# Substitutions in a minibinder against a putative Corynebacterium sensory transduction regulator

The surface covered by this 83-residue helical minibinder had three parts: a helix end and loop rich in aromatic side chains, a strand with backbone groups open to hydrogen bonding, and another helix bearing a nonpolar patch. It belonged to a putative bacterial sensory transduction regulator from Corynebacterium.

Target sequence: MSLPPVTNDRIEMALDSMGLHYERQSETVTQFSFDNATIVCATYPENALLHFFGMWHAVIGDDVLPDVTEFVASLNWNHFVPKHGVAISDDHRATVTADYYVFTNTGLSDDQLGMVVESSIRNIMLSFKDCEDRFPQLVHWTLVEEGA

Starting binder sequence: MSLEEFLEYKENAYKRLGERLRELHRHGFSRENIEFFKDQAQPIFKEIVEELKEEDGDVDVDEYLDEFDREADKVLEELFGKR

Computed backbone of the complex, before any changes:
Amino acid sequence: MSLPPVTNDRIEMALDSMGLHYERQSETVTQFSFDNATIVCATYPENALLHFFGMWHAVIGDDVLPDVTEFVASLNWNHFVPKHGVAISDDHRATVTADYYVFTNTGLSDDQLGMVVESSIRNIMLSFKDCEDRFPQLVHWTLVEEGA
Amino acid sequence: MSLEEFLEYKENAYKRLGERLRELHRHGFSRENIEFFKDQAQPIFKEIVEELKEEDGDVDVDEYLDEFDREADKVLEELFGKR
């Protein structure tokens, strides 16, 4: 009675059908990028979870960080899912993140998996567009092929 | 934020919650999967209510969380039936 298990192979087939180029980072981690953001799709079989994690490409300097932090709170206020945050990487770069989890305990059909992959990406990217509209001065990227 | 701003947010949040729960049901997700979405959304709503409480000390966080759960349960009963 259970549906097929959610695996990164199946996630990658959904990404293929969307015309997205991805990189397999491990058996449970698939990554793909746009000009403005990187999205990671991770499976956690032990917890029956599928995780979508978005990282906005804007570099947030100390002078704007308080304003961005306040805006991130408003993203949660207006969208409440995915959950938005500000992360600081090892090289002291701050950026906006988005997290969304899907419970996969009974598996998902191809239609269900396709729906969550597409909608999660769409919702994350809409949030980053809101960031770009609010902080156009942080938008400095050019088109870059994945892996370049 | 003011109480009036929070109340407007809350009404919009319940609308968006309902729309998402119905969308998941339309795609055949089980009640358990849909409840997981609701459970993931609740902590985010809680953080907002706690921010309101920091501005207005009379706020009862648990009462708003109970209301959030009741609103989600109304939609789940609509979709899956009572009991």

All structures and binding effects described here were computed, not measured.

On the target, the aromatic region ran from W77 to F80, the strand included Y100 to F103, and the helical patch lay around M115. In each round, a script made substitutions in the template, meaning the best design so far.

## Round 1: L24Y/F29M/F37Q/I44V

In the starting binder, L24 in helix 1 touched target M115, and F29 in the following loop lay against target L108, Q112, M115 and V116. In helix 2, F37 met target V81 and Y100, while I44 met target F80, V81 and K83.

The combination was predicted to bind more tightly and became the template. Y24 and Q37 both hydrogen-bonded to target Y100, and Q37 also bonded to the backbone of target Y101. M29 kept the old partners, while V44 exchanged target V81 for N76. Elsewhere, binder Y9, N12 and A13 gained contacts with target N78, although binder L17 left target F80 and binder Q40 left target Y100. Supplying polar partners to the strand may have helped, but no single substitution could be credited.

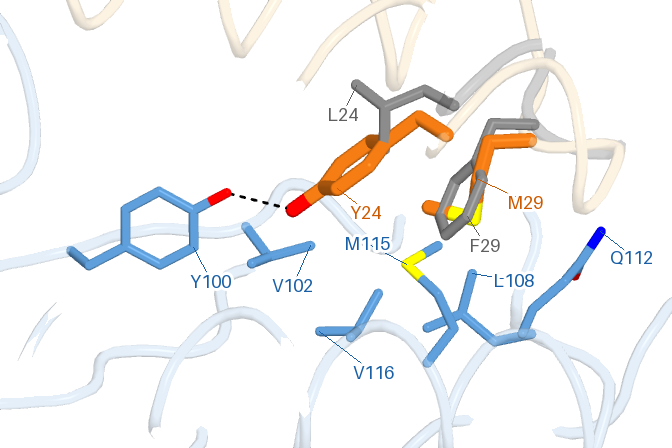
F29M and L24Y, with old side chains in gray and new ones in orange, near target Y100, L108, Q112 and M115 in blue. Each close-up shows one of several predicted models, with close polar atoms joined by dashes; the text counts only contacts that most of the models share.

## Round 2: Y9W/K10E/F36M/Q40F

In binder helix 1, Y9 rested on target S74, W77 and N78, while K10 only grazed target W77 and F80. In helix 2, F36 covered target L49 and Y101 to F103, and Q40 touched target V81 and bonded to the Y101 backbone.

By the model, this variant was far less likely to bind. It could not be placed reliably on the target, so there were no new contacts to interpret.

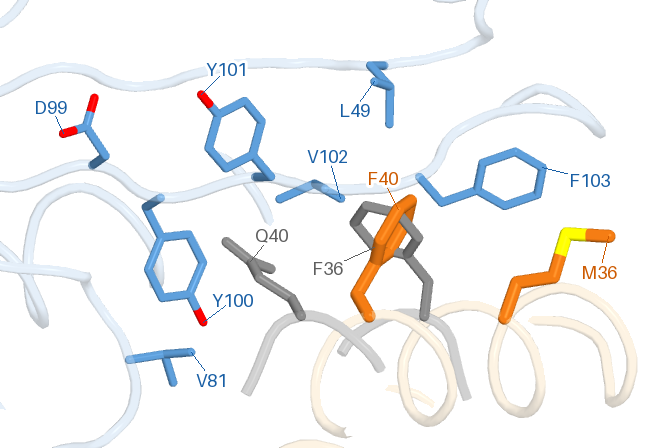
Q40F and F36M beside target L49, V81 and D99 to F103.

## Round 3: R16M

R16, in binder helix 1, lay against target H79. Replacing it with methionine was computed to be strongly unfavorable.

M16 touched target N78 instead. Binder A13 lost its backbone hydrogen bond with target N78 and its contact with H79, and binder R20 left target V81. Arginine's long, polar side chain may have helped seat helix 1 on this region.

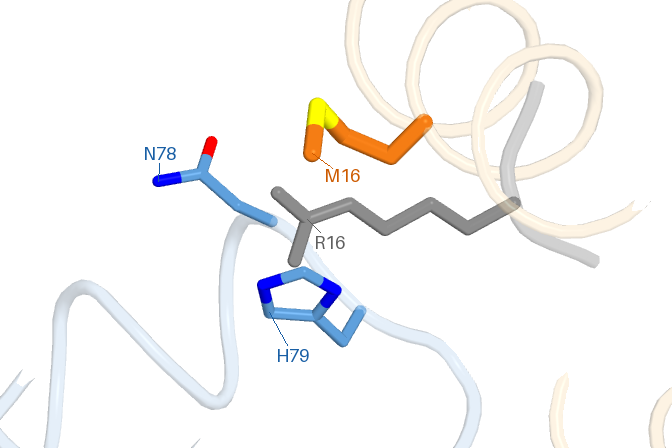
R16M next to target N78 and H79.

## Round 4: F36M

The ring of F36, in binder helix 2, sat against target L49, Y101, V102 and F103. With methionine there, the design was predicted to bind much more weakly.

No dependable bound arrangement emerged. Methionine is also nonpolar, but its flexible chain probably could not replace a broad, rigid ring across the strand. This substitution alone could have accounted for round 2, though that did not show the others to be harmless.

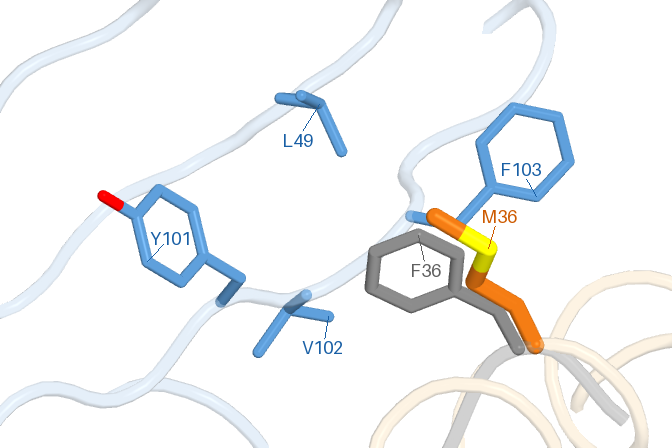
F36M with target L49, Y101, V102 and F103.

## Round 5: Y24F/E32L/Q37I/I48G

Binder Y24 and Q37 both hydrogen-bonded to target Y100. Toward opposite ends of helix 2, E32 touched target F103 and I48 touched target N76, W77 and F80.

The set was computed to be highly unfavorable. F24 shifted to target V116, and I37 still met target Y100, but neither side chain could form hydrogen bonds. L32 stayed on target F103, whereas G48 hardly reached target W77. Binder N12 and A13 also lost their bonds to target N78. Lost polar pairing and a helix-destabilizing glycine were both plausible causes.

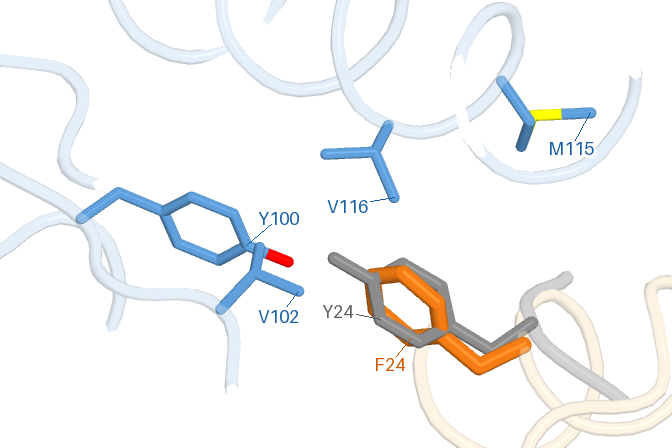
Y24F among target Y100, V102, M115 and V116.

## Round 6: Y9Q/Q37R/I48N/F68A

Binder Y9 and I48 both contacted target W77, F68 in helix 3 touched target F80, and Q37 bonded to target Y100 and the Y101 backbone.

Binding became much less likely, by the model, which gave no trustworthy placement. Stripping nonpolar surface from around target W77 and F80 may have been costly, as may putting a long, charged arginine against the strand. These effects could not be separated.

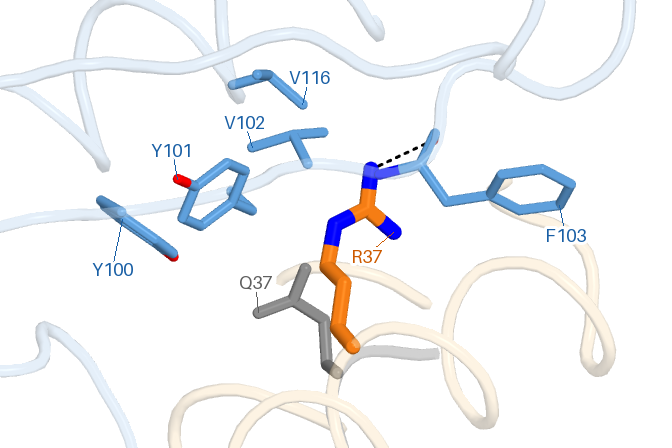
Q37R near target Y100 to F103 and V116.

## Round 7: N33V

N33, early in binder helix 2, hydrogen-bonded to the backbone of target F103. The valine variant was predicted to bind more tightly and was carried forward as the template.

V33 made nonpolar contact with target F103, while binder M29 drew away from target M115 and V116. A polar group must shed water to form an interface hydrogen bond, so the net gain can be small. Here, covering the aromatic residue was probably worth more.

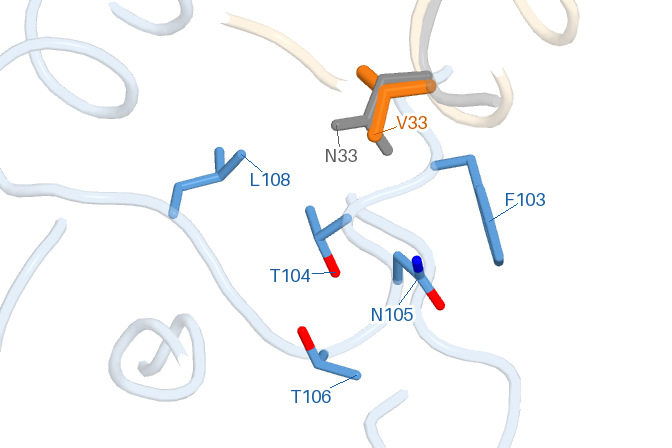
N33V alongside target F103, T104, N105 and L108.

## Round 8: Y64T

Y64, in binder helix 3, had no persistent contact with the target. Threonine in its place was computed to be unfavorable.

T64 did not engage the target either, yet binder Y9 lost target S74 and binder A13 lost target N78. Direct contacts did not explain the result; the tyrosine may have supported the binder's own fold.

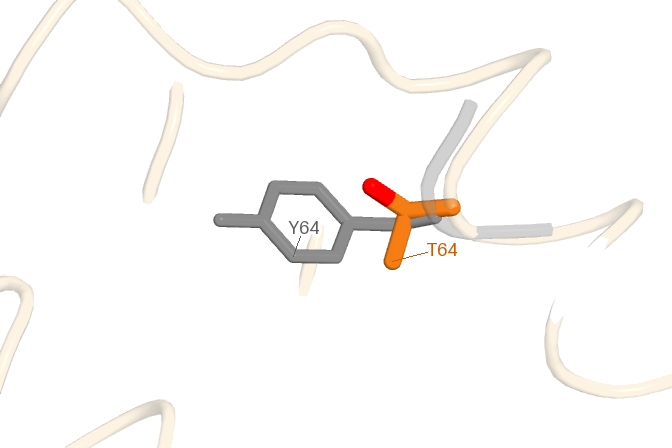
Y64T, with no target residue close enough to be drawn.

## Round 9: Q40M

From binder helix 2, Q40 touched target V81 and Y101 and hydrogen-bonded to the Y101 backbone. The prediction for methionine was weaker binding.

M40 retained only the contact with target Y101. Methionine is similar in length to glutamine but has no amide, which suggested that the backbone bond, perhaps with the V81 contact, mattered.

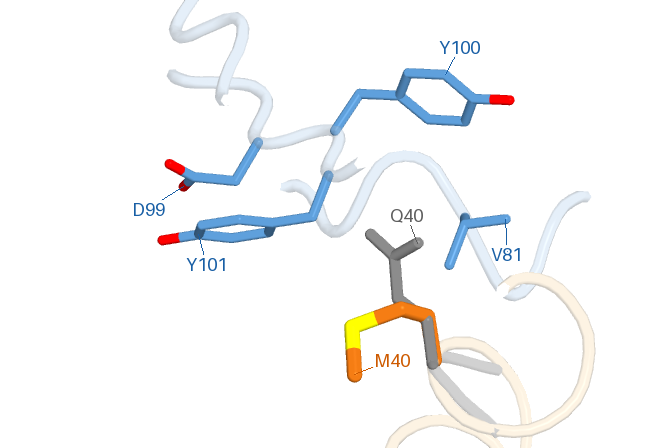
Q40M facing target V81, D99, Y100 and Y101.

## Round 10: M29F

M29, in the binder's loop, touched target L108 and Q112. Restoring the starting phenylalanine made the design less likely to bind, by the model.

F29 additionally reached target M115 and V116, but binder N12 and A13 lost their hydrogen bonds to target N78. The rigid ring may have shifted helix 1, gaining local contact at the expense of the far end of the interface.

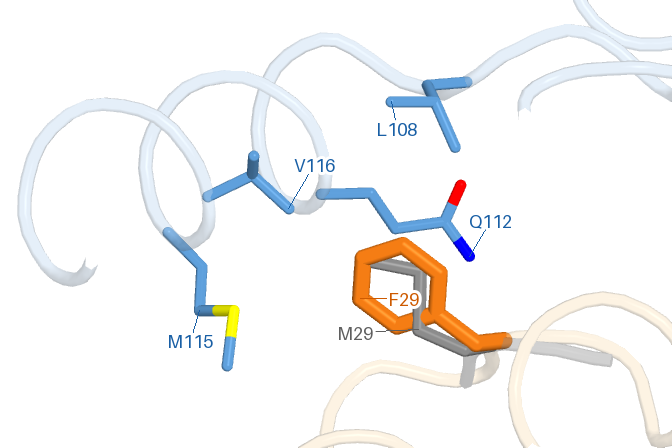
M29F beside target L108, Q112, M115 and V116.

## Round 11: H27Y

At the end of binder helix 1, H27 leaned on target M115 and bonded through its own backbone to target Q112. Tyrosine was computed to be about neutral, and the template kept histidine.

Y27 preserved both interactions, consistent with one flat ring standing in for another.

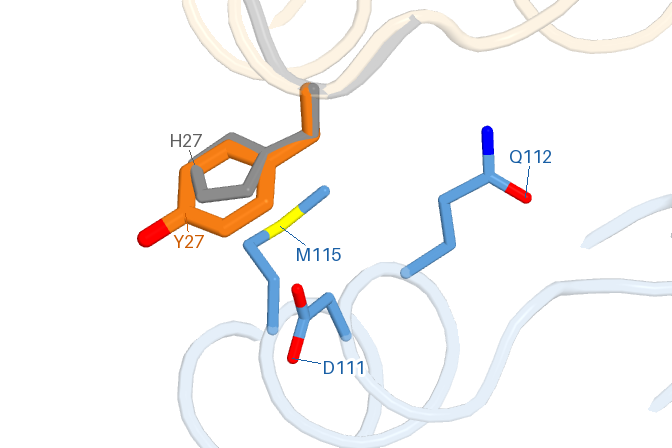
H27Y near target D111, Q112 and M115.

## Round 12: H27Q

The same binder histidine, with its contacts to target Q112 and M115, was next changed to glutamine. This design was predicted to bind far more weakly.

Q27 kept both interactions, so local contacts did not explain the drop. Farther away, binder Y9 left target S74, and binder N12 and A13 lost their bonds to target N78. Taken with round 11, this suggested that a ring at position 27 helped orient the helix.

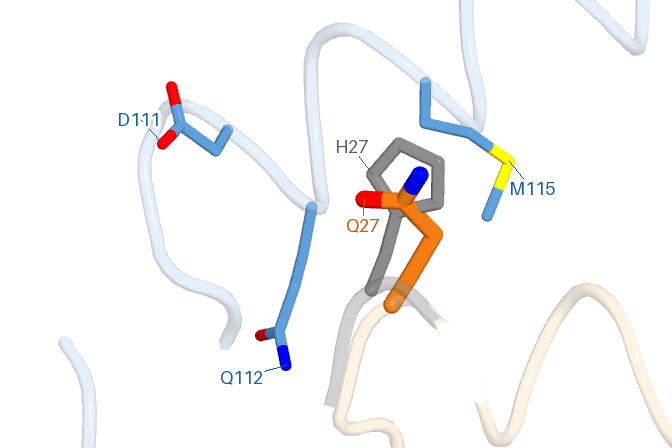
H27Q with target D111, Q112 and M115.

## Round 13: A13Q

A13, in binder helix 1, nestled against target N78, H79 and F80, sharing a backbone-to-backbone hydrogen bond with N78. Glutamine here was computed to be very unfavorable.

Q13 bonded to the backbone of target W77 and N78, but the original backbone pairing disappeared, as did the contacts of binder Y9 and N12 with target N78. The larger side chain probably prevented the close approach that alanine allowed.

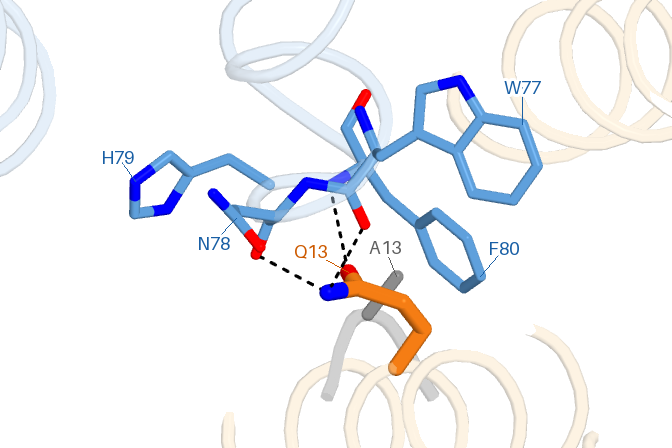
A13Q against target W77, N78, H79 and F80.

## Round 14: R16K/E32K/I48T/F68N

In this template, binder R16 touched target H79 and bonded to the N78 backbone, while E32 only brushed target F103 and N105. Binder I48 met target N76 and W77, and binder F68 met target F80.

By the model, the variant was less likely to bind. K16 hydrogen-bonded to target H79, K32 touched target F103, and binder E51 gained a bond to target W77. However, T48 kept only target W77, and N68 made no lasting contact. Thinner nonpolar cover of the aromatic region may have outweighed the gains.

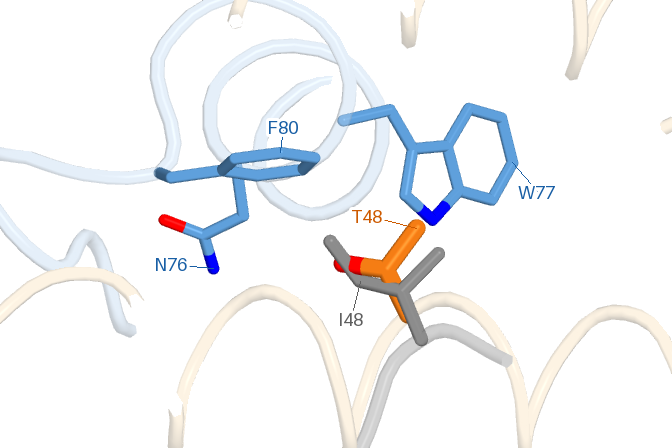
I48T next to target N76, W77 and F80.

## Round 15: Q40H

Binder Q40, which touched target V81 and bonded to the Y101 backbone, was changed to histidine. Much weaker binding was predicted.

Like methionine before it, H40 touched target Y101 but lost the hydrogen bond and the V81 contact. Histidine can form hydrogen bonds, so the position seemed to need glutamine's reach and geometry as well as its polarity.

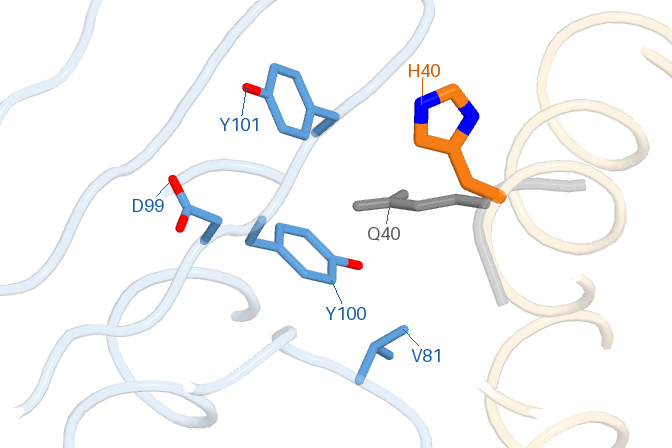
Q40H beside target V81, D99, Y100 and Y101.

## Round 16: K10Y

K10, in binder helix 1, made only glancing contact with target W77 and F80. Tyrosine left the design far less likely to bind, by the model.

No reliable complex was obtained, and the lysine's sparse contacts did not explain why. A bulky ring may have crowded the interface, or the positive charge, also removed in round 2, may have mattered.

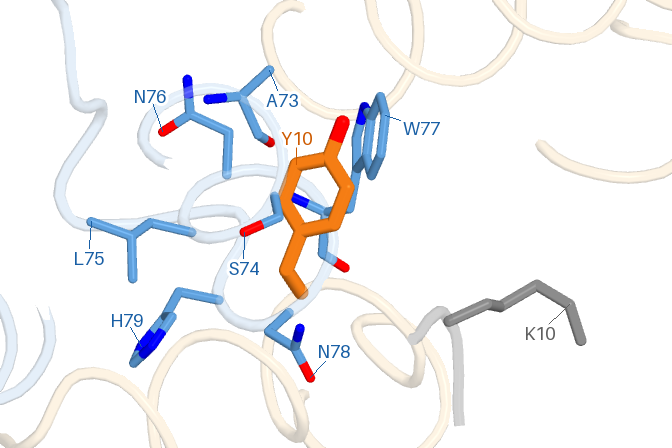
K10Y, laid onto the template's pose, near target A73 to H79.

## Round 17: A13L/M29L/V33T/F45M

Binder A13 sat against target N78 to F80, and binder M29 touched target L108 and Q112. In helix 2, V33 met target F103 and F45 met target F80.

Together, the substitutions were computed to be strongly unfavorable. L13 moved to target W77 without the backbone bond to N78, and both M45 and binder Y14 lost target F80. L29 traded target L108 for M115 and V116, while T33 bonded to the backbone of target F103. Crowding at position 13 would fit round 13, and a cost for polarity at position 33 would fit round 7, but neither was isolated here.

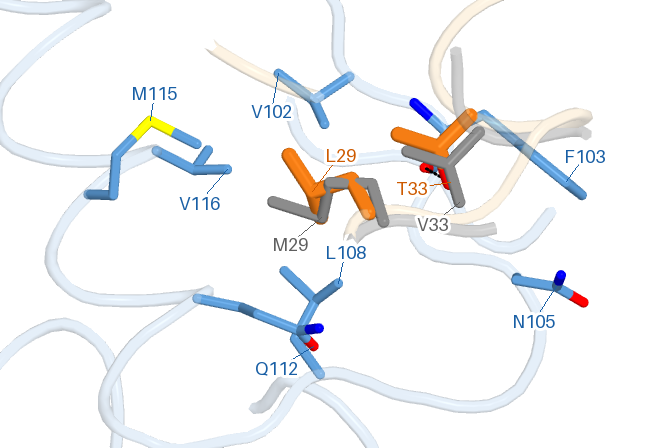
M29L and V33T among target F103, L108, Q112, M115 and V116.

## The best design and what the target wants

The best design came from round 7. It carried L24Y/F29M/N33V/F37Q/I44V and was predicted to bind more tightly than the starting binder, with a confidently modelled interface.

Its sequence: MSLEEFLEYKENAYKRLGERLREYHRHGMSREVIEFQKDQAQPVFKEIVEELKEEDGDVDVDEYLDEFDREADKVLEELFGKR

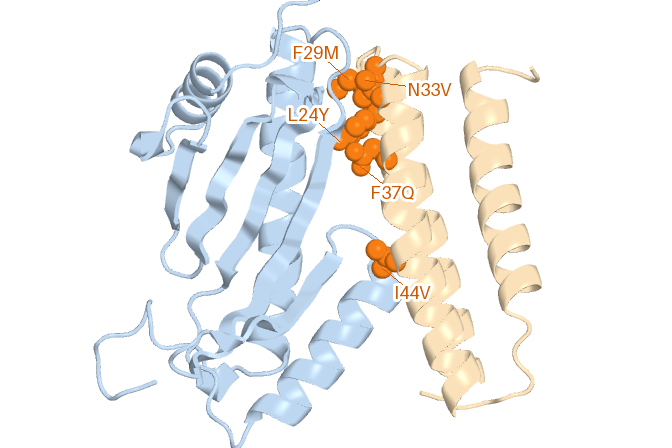
The whole final complex, with the target in pale blue, the binder in pale orange and side chains that differ from the start as orange spheres.

Along the target strand, the predictions favored phenylalanine at binder position 36, a small nonpolar valine at 33, and glutamine at 40 to reach the backbone of target Y101. Binder Y24 and Q37 supplied hydrogen bonds to target Y100, although they, like V44, were never tested alone.

Around target W77 to F80, the predictions favored a closely seated helix 1, with alanine at binder position 13, arginine at 16 and lysine retained at 10. Evidence for large nonpolar or aromatic side chains at binder positions 9, 45, 48 and 68 came only from combined substitutions. At the target's helical patch, the preference was for a ring at binder position 27 and methionine over phenylalanine at 29.

The changes to avoid, by these predictions, were added bulk at 13, loss of the ring at 27, 36 or 64, and replacement of the amide at 40. Many unfavorable variants lost the backbone bond between binder A13 and target N78, even when the substitution lay far away, so a new local contact was best judged alongside its effect on the whole interface.